User: The target is a type II toxin-antitoxin system RelE/ParE family toxin from Acidobacteriota.

Target sequence: MSKPVIPRVLAEDDLDRARDHYLATAGTDVAVDFLHDFEKAVTLISRFPETGSPKYGYEPSLAGIRFWPLKKFPFLIFYIETEHQIDVWRVMHSNMDITAGLHDPDSLP

Starting nanobody, numbered sequentially along the chain: EVQLVESGGGLVQTGDSLRLSCAASGSLILLYPMAWFRQAPGKQRELVARVGLVGGAKYADFAKVRFTISRDTAKQTVYLQMSSLRPEDTAVYYCAVLRNSEYYWGQGTQVTVSS

This is the structural model for those sequences.
Amino acid sequence: MSKPVIPRVLAEDDLDRARDHYLATAGTDVAVDFLHDFEKAVTLISRFPETGSPKYGYEPSLAGIRFWPLKKFPFLIFYIETEHQIDVWRVMHSNMDITAGLHDPDSLP
Amino acid sequence: EVQLVESGGGLVQTGDSLRLSCAASGSLILLYPMAWFRQAPGKQRELVARVGLVGGAKYADFAKVRFTISRDTAKQTVYLQMSSLRPEDTAVYYCAVLRNSEYYWGQGTQVTVSS
């Protein structure tokens, strides 16, 4: 049985900014494609959470974090699986300084 | 232009099931979170369920077990499946879209649950 995928506030904000960026720069169809690509990725994360890359999980404060790249857009979904749910922490453009932007929303280093 | 049209309300008996539908104009269902709210006479409008762009659905405590929100993007429709209805579920049910931190509502559909 798939675990629920729960976005944190920062991830919702990230998604809103990306959607609005594409609406403004490329139009409705591209924004819809981005969101559709995101939804497909979330579905796969829900079913196969251990498949995402653990590349950034080397820090103790980031233990267990994984990322999943979108298929069509240069964005990464950062998430952590807990006992009862999968928390999406951030949705970040692949060109951003990932380490600088990546923190547990409920605790600070 | 934003347009939301609810349907499927009516008079039912305690224990019945009912499915509400919300037809959404344009690409709203694909771009923004959608929700169902309800308002009983003399009460404030309250969230029933929300389905977002991220993850699954969120439910008010009274709805978690008995109600299911879903959307069919091909039909541009959001549904609220209600089961085991009780008289306290009697209310006008509103479909809503969350755009830029504001809810935009439809006209509502009346659900009345008799004993």

Advisor: Every structure and binding outcome here is a prediction, with no experimental measurement behind it.

User: Is complex formation favoured or disfavoured by G55S, in the nanobody's CDR2?

Advisor: Neither; predicted binding is about the same. Glycine only grazes the target's V5, and so does serine, whose small polar side chain seems to offer that hydrophobic residue little.

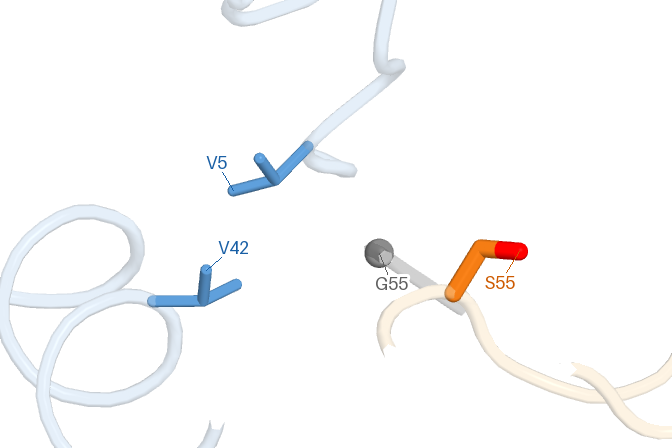
G55S near target V5 and V42, with the old side chain gray, the new one orange and target residues blue. In every panel, a dashed line is a polar contact in that particular model; a bond that most other predictions lack is treated as absent in the text.

User: What is your verdict on L31F in CDR1: a help, a hindrance or neither?

Advisor: A predicted hindrance. The binder's L31 lies against target R19, L23, A31 and V32, and its backbone hydrogen-bonds to R19. With phenylalanine, no reliable binding arrangement emerges, so a rigid ring may fit this spot poorly.

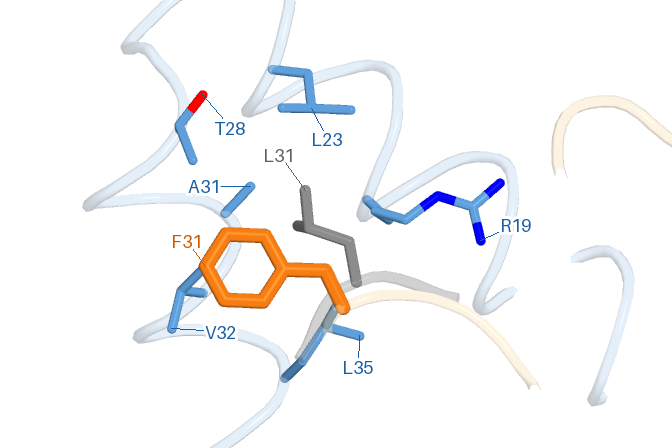
L31F laid onto the earlier design's pose, with target R19, L23, A31 and V32.

User: Can L31W be regarded as beneficial for engaging the target?

Advisor: No, it is predicted to be detrimental. Tryptophan is bulkier still, and leucine's packing again gives way to an uncertain pose. Being hydrophobic is apparently not enough here.

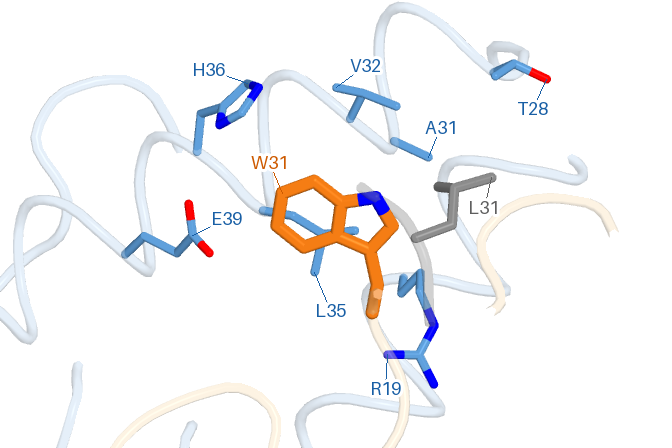
L31W with target R19, A31, V32 and L35.

User: Does G55V favour or disfavour the complex?

Advisor: Neither, by prediction. Valine adds some hydrophobic bulk but, like glycine, only brushes target V5. It may be too short to pack usefully.

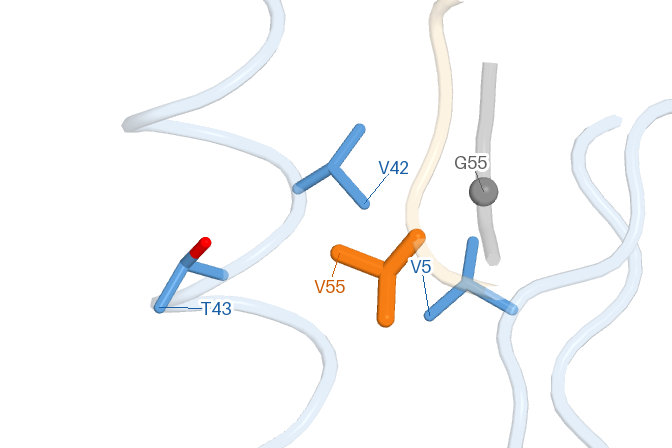
G55V with target V5, V42 and T43.

User: Is K58R, in CDR2, a help or a hindrance?

Advisor: Neither, really, in the predictions. Lysine has no lasting contact, while arginine forms a salt bridge with target E12. That pairing brings no evident gain, perhaps because it barely repays the cost of shedding water.

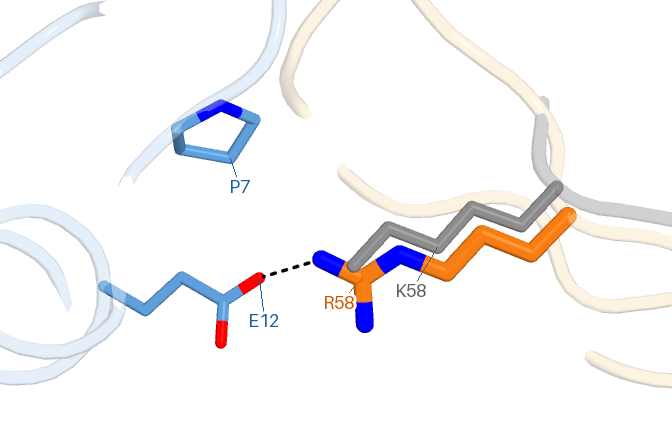
K58R with target P7 and E12.

User: Are L31H, L53R and V54Y beneficial together?

Advisor: No, predicted binding is far worse. In the baseline, L31 packs around target L23 and V32, while CDR2's L53 meets target L35 and its V54 meets target P7 and F38. The variant has no dependable pose. More polar side chains probably suit these hydrophobic contacts badly, though no single swap can be blamed.

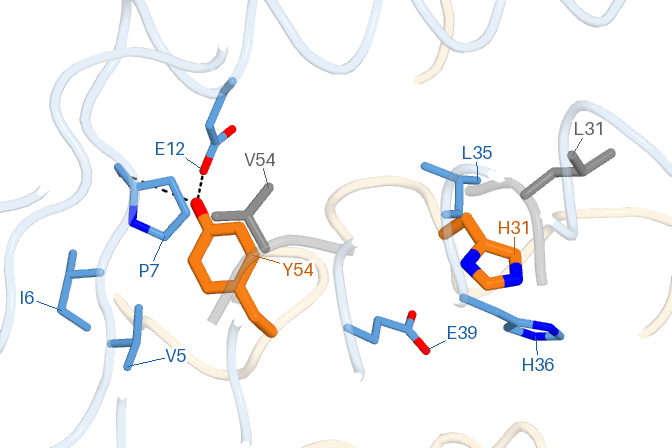
V54Y and L31H with target V5, P7, L35 and E39.

User: Is binding favoured or disfavoured by L31I?

Advisor: Disfavoured, as modelled. Leucine's contacts around target R19 and V32 again give way to an uncertain pose. Isoleucine is the same size but branches closer to the backbone, which suggests that shape matters at this position, beyond mere bulk.

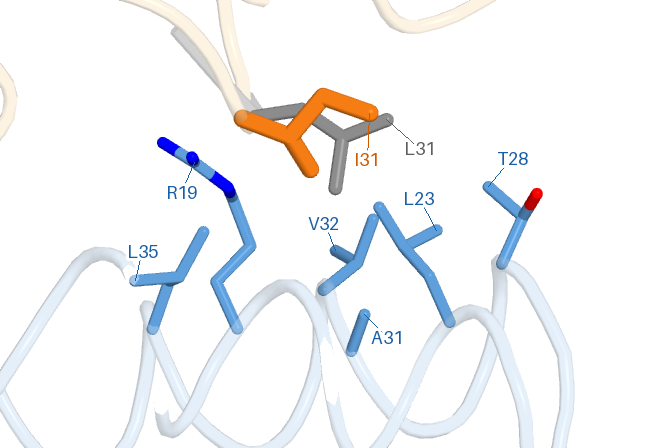
L31I with target R19, L23, A31 and V32.

User: What is the verdict on S101K in CDR3?

Advisor: A predicted help, and this variant becomes the baseline. Serine makes no consistent contact, whereas lysine just reaches target D13. The touch is light, but a long, positive side chain near an acidic one plausibly adds attraction.

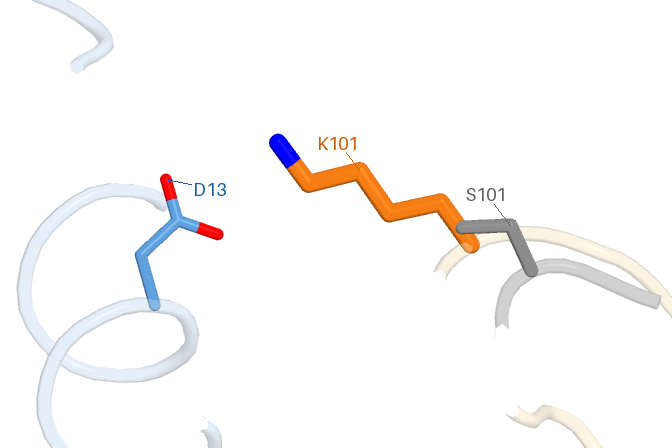
S101K with target D13.

User: Can L30A, G55F and R99I together be regarded as beneficial?

Advisor: Yes, they are predicted to be, and all three join the baseline. In CDR1, A30 packs against target V32 as leucine did. In CDR3, neither R99 nor I99 holds a contact. The visible gain is at position 55: glycine skims target V5, I6 and P7, while phenylalanine rests on V5, P7 and F38, although the binder's V54 lets go of P7. The ring covering this hydrophobic patch is a plausible cause, but the credit cannot be divided among simultaneous swaps.

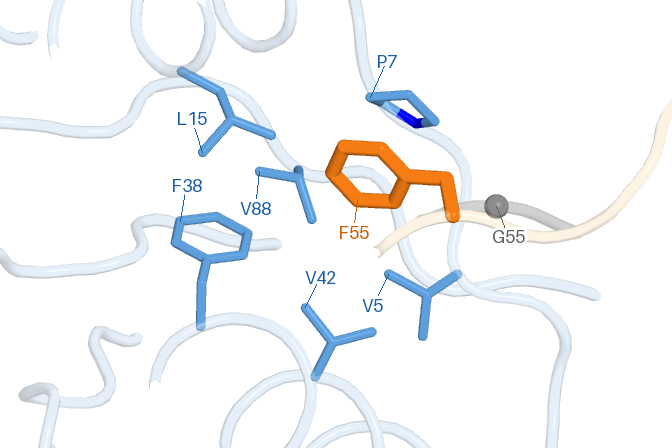
G55F with target V5, P7, L15 and F38.

User: Does L31Y favour or disfavour complex formation?

Advisor: It is predicted to disfavour it. In this baseline, L31 sits on target L23 and V32. Tyrosine keeps L23, adds T28 and makes a backbone hydrogen bond to R19, while the binder's Y32 gains target L23 and its F55 gains target L15. However, both positions 30 and 31 lose target V32. The ring may pull CDR1 off a contact worth more than the new ones.

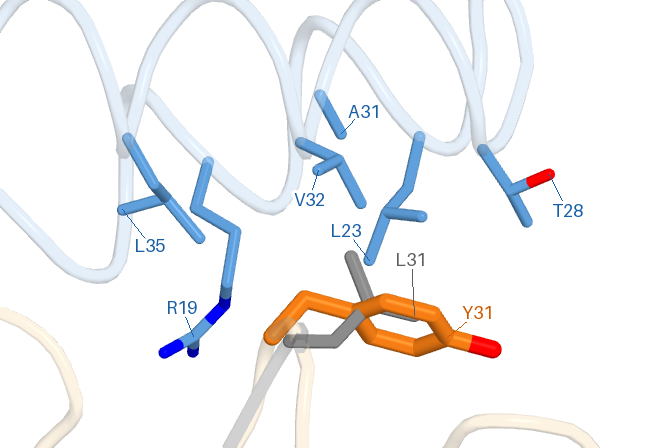
L31Y with target R19, L23, T28 and V32.

User: Would Y32E, L53I and N100D together help or hinder?

Advisor: Hinder, according to the predictions. The binder's Y32 packs against target R19; glutamate forms a salt bridge there instead, but also lies near the negative D20. In CDR3, N100 only grazes target D20, and aspartate puts another negative charge beside it. I53 keeps leucine's contact with target L35, while A30 loses target V32. Repulsion may outweigh the salt bridge, though the swaps are not separated.

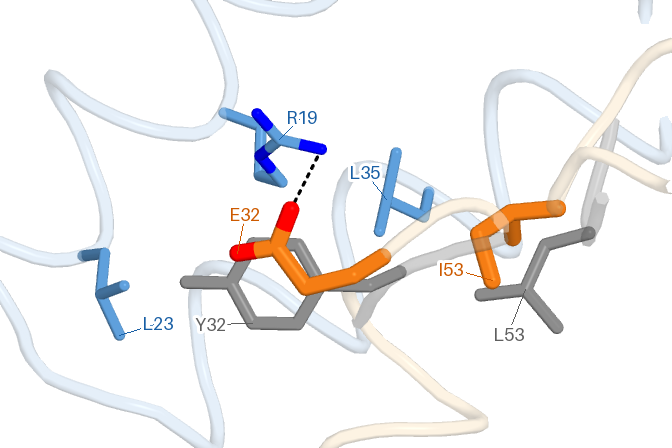
Y32E and L53I with target R19, L23 and L35.

User: Is F55L beneficial for engaging the target?

Advisor: No, it is computed to be detrimental. Phenylalanine spans target V5, P7 and F38, but leucine keeps only P7. The salt bridge that K101 makes with target D13 in this baseline also disappears. This lone swap supports the idea that the patch needs a broad ring.

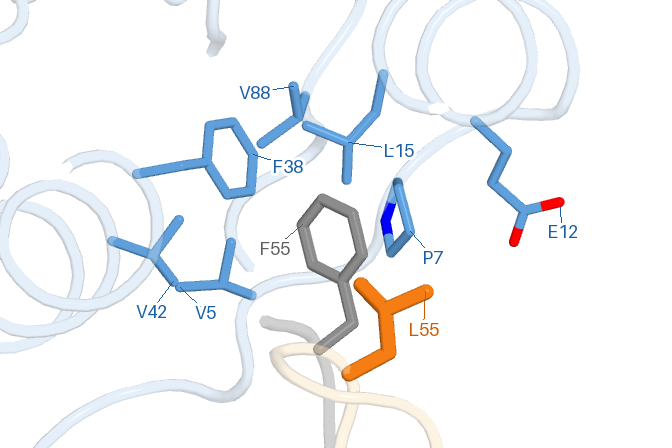
F55L with target V5, P7, L15 and F38.

User: Is the complex favoured or disfavoured by L53P, F55G and K101R together?

Advisor: Disfavoured, in the predictions. P53 still packs on target L35, as leucine does. Glycine gives up the ring's hold on target V5, P7 and F38 for a faint touch on P7, and arginine fails to keep lysine's salt bridge with target D13. Those losses could explain the result, but each swap's share is unknown.

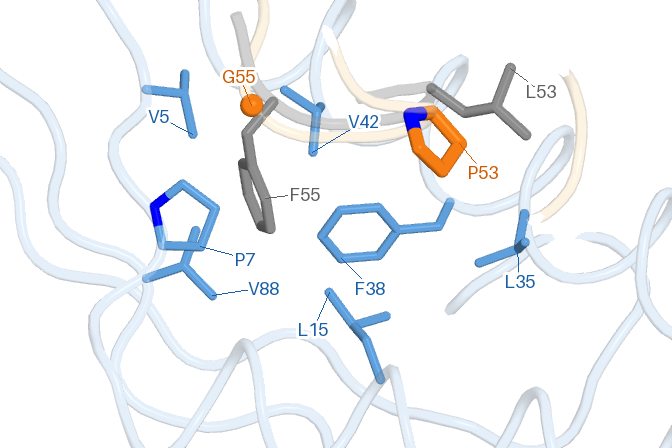
F55G and L53P with target V5, P7, L35 and F38.

User: Your verdict on K58Y?

Advisor: Neither help nor hindrance is predicted. Lysine lightly touches target E12, and tyrosine makes no stable contact. With arginine also neutral, position 58 seems to contribute little.

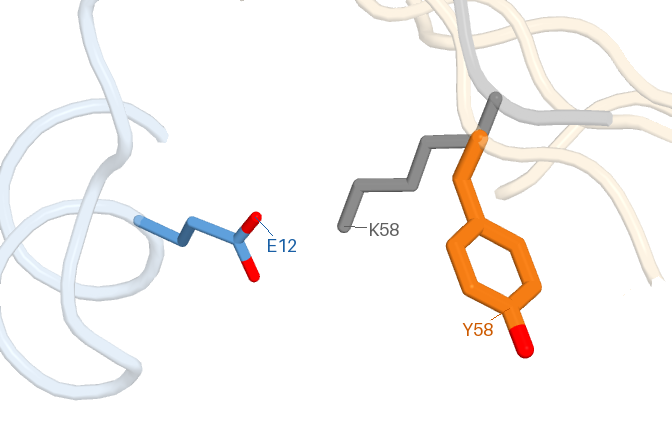
K58Y with target E12.

User: Can L31F be considered beneficial on the present baseline?

Advisor: No, it is predicted to be strongly detrimental. Leucine's packing against target L23 and V32 gives way to a pose that cannot be trusted. The intervening swaps apparently do nothing to accommodate a ring here.

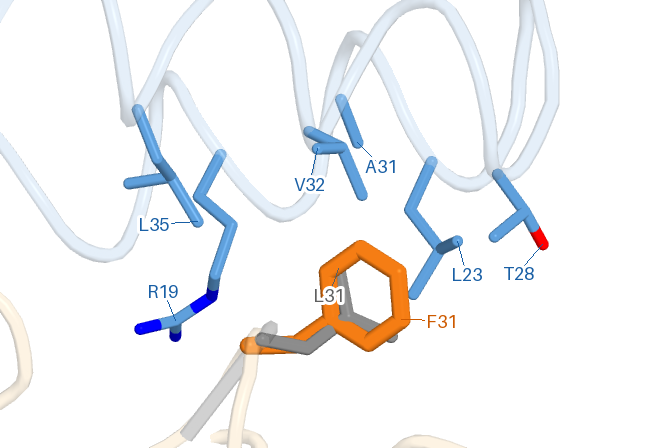
L31F with target R19, L23, A31 and V32.

User: Do A30F, L31Y and F55S together favour or disfavour binding?

Advisor: They strongly disfavour it, as modelled. The baseline's A30 and L31 share target V32, and its F55 covers target V5, P7 and F38; the variant settles into no clear pose. Crowding CDR1 while stripping CDR2 of its ring probably disturbs both patches. A30F cannot be judged separately.

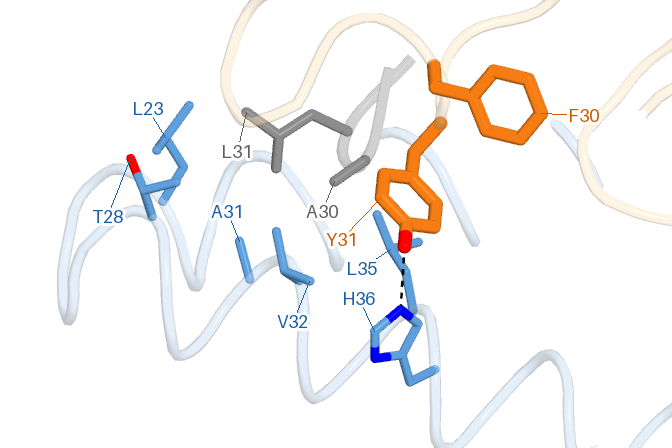
L31Y and A30F with target L23, T28, A31 and V32.

User: Is S27L, in CDR1, a help, a hindrance or neither?

Advisor: Neither, by prediction. Serine brushes target T28, and leucine finds no lasting partner. The binder's A30 also loses target V32 without evident cost, so that contact alone is unlikely to explain the earlier setbacks.

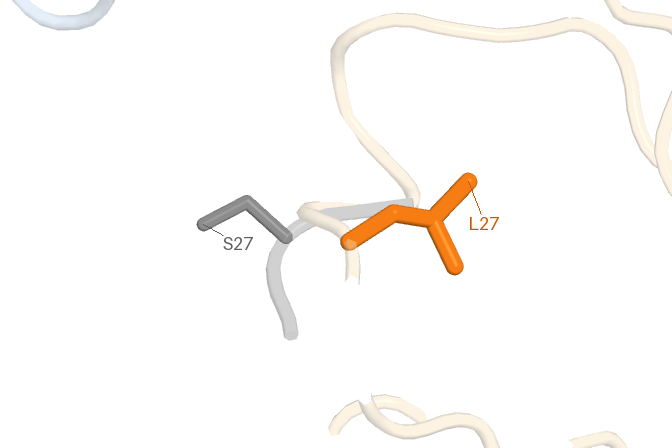
S27L with the old binder laid onto the new pose and no target residue close enough to draw.

User: Can L53P alone be regarded as beneficial?

Advisor: Yes, it is predicted to be beneficial, and it joins the baseline. Leucine packs against target L35, whereas proline only grazes L35 and E39, and the binder's neighbouring V54 now packs on L35. Proline may shape the loop in a way that seats V54 better, though the contacts alone do not settle this. Its earlier poor showing therefore probably comes from F55G, K101R or both.

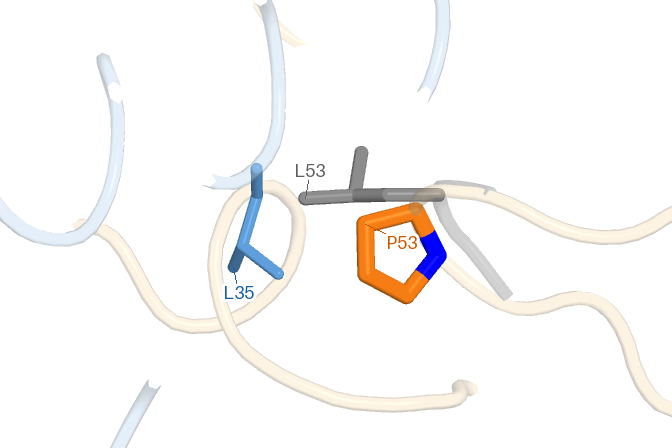
L53P with target L35.

User: Which design is best overall?

Advisor: The one carrying L30A, L53P, G55F, R99I and S101K. Its predicted binding is far better than the starting nanobody's, with a confidently modelled interface.

Final sequence: EVQLVESGGGLVQTGDSLRLSCAASGSLIALYPMAWFRQAPGKQRELVARVGPVFGAKYADFAKVRFTISRDTAKQTVYLQMSSLRPEDTAVYYCAVLINKEYYWGQGTQVTVSS

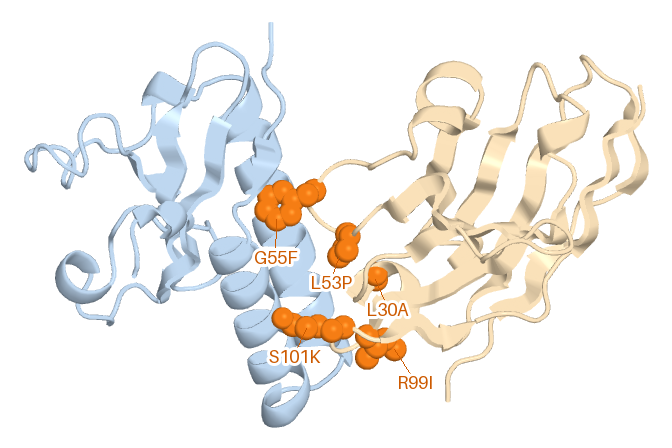
The whole final complex, with the target pale blue, the binder pale orange and side chains that differ from the start as orange spheres.

User: What does this target want from a binder?

Advisor: The predictions favour hydrophobic packing in two areas, supported by one charge pair. In CDR1, they favour leucine at 31, which lies against target R19, A31 and V32 and hydrogen-bonds to R19 through its backbone. Beside it, a small alanine suffices at 30 against target V32, and the binder's Y32 rests on target R19.

In CDR2, they favour proline at 53, followed by two hydrophobic side chains: V54 on target L15, L35, F38 and V42, and the broad ring of F55 on target V5, P7, L15 and V42. In CDR3, they favour lysine at 101, paired with target D13. Positions 27 and 58 seem to matter little, and the contribution of I99 is unresolved.

They argue against aromatic rings or isoleucine at 31 and against shrinking F55. More tentatively, since the evidence comes from combined swaps, they discourage polar or charged replacements on the hydrophobic contacts and negative charges near target D20.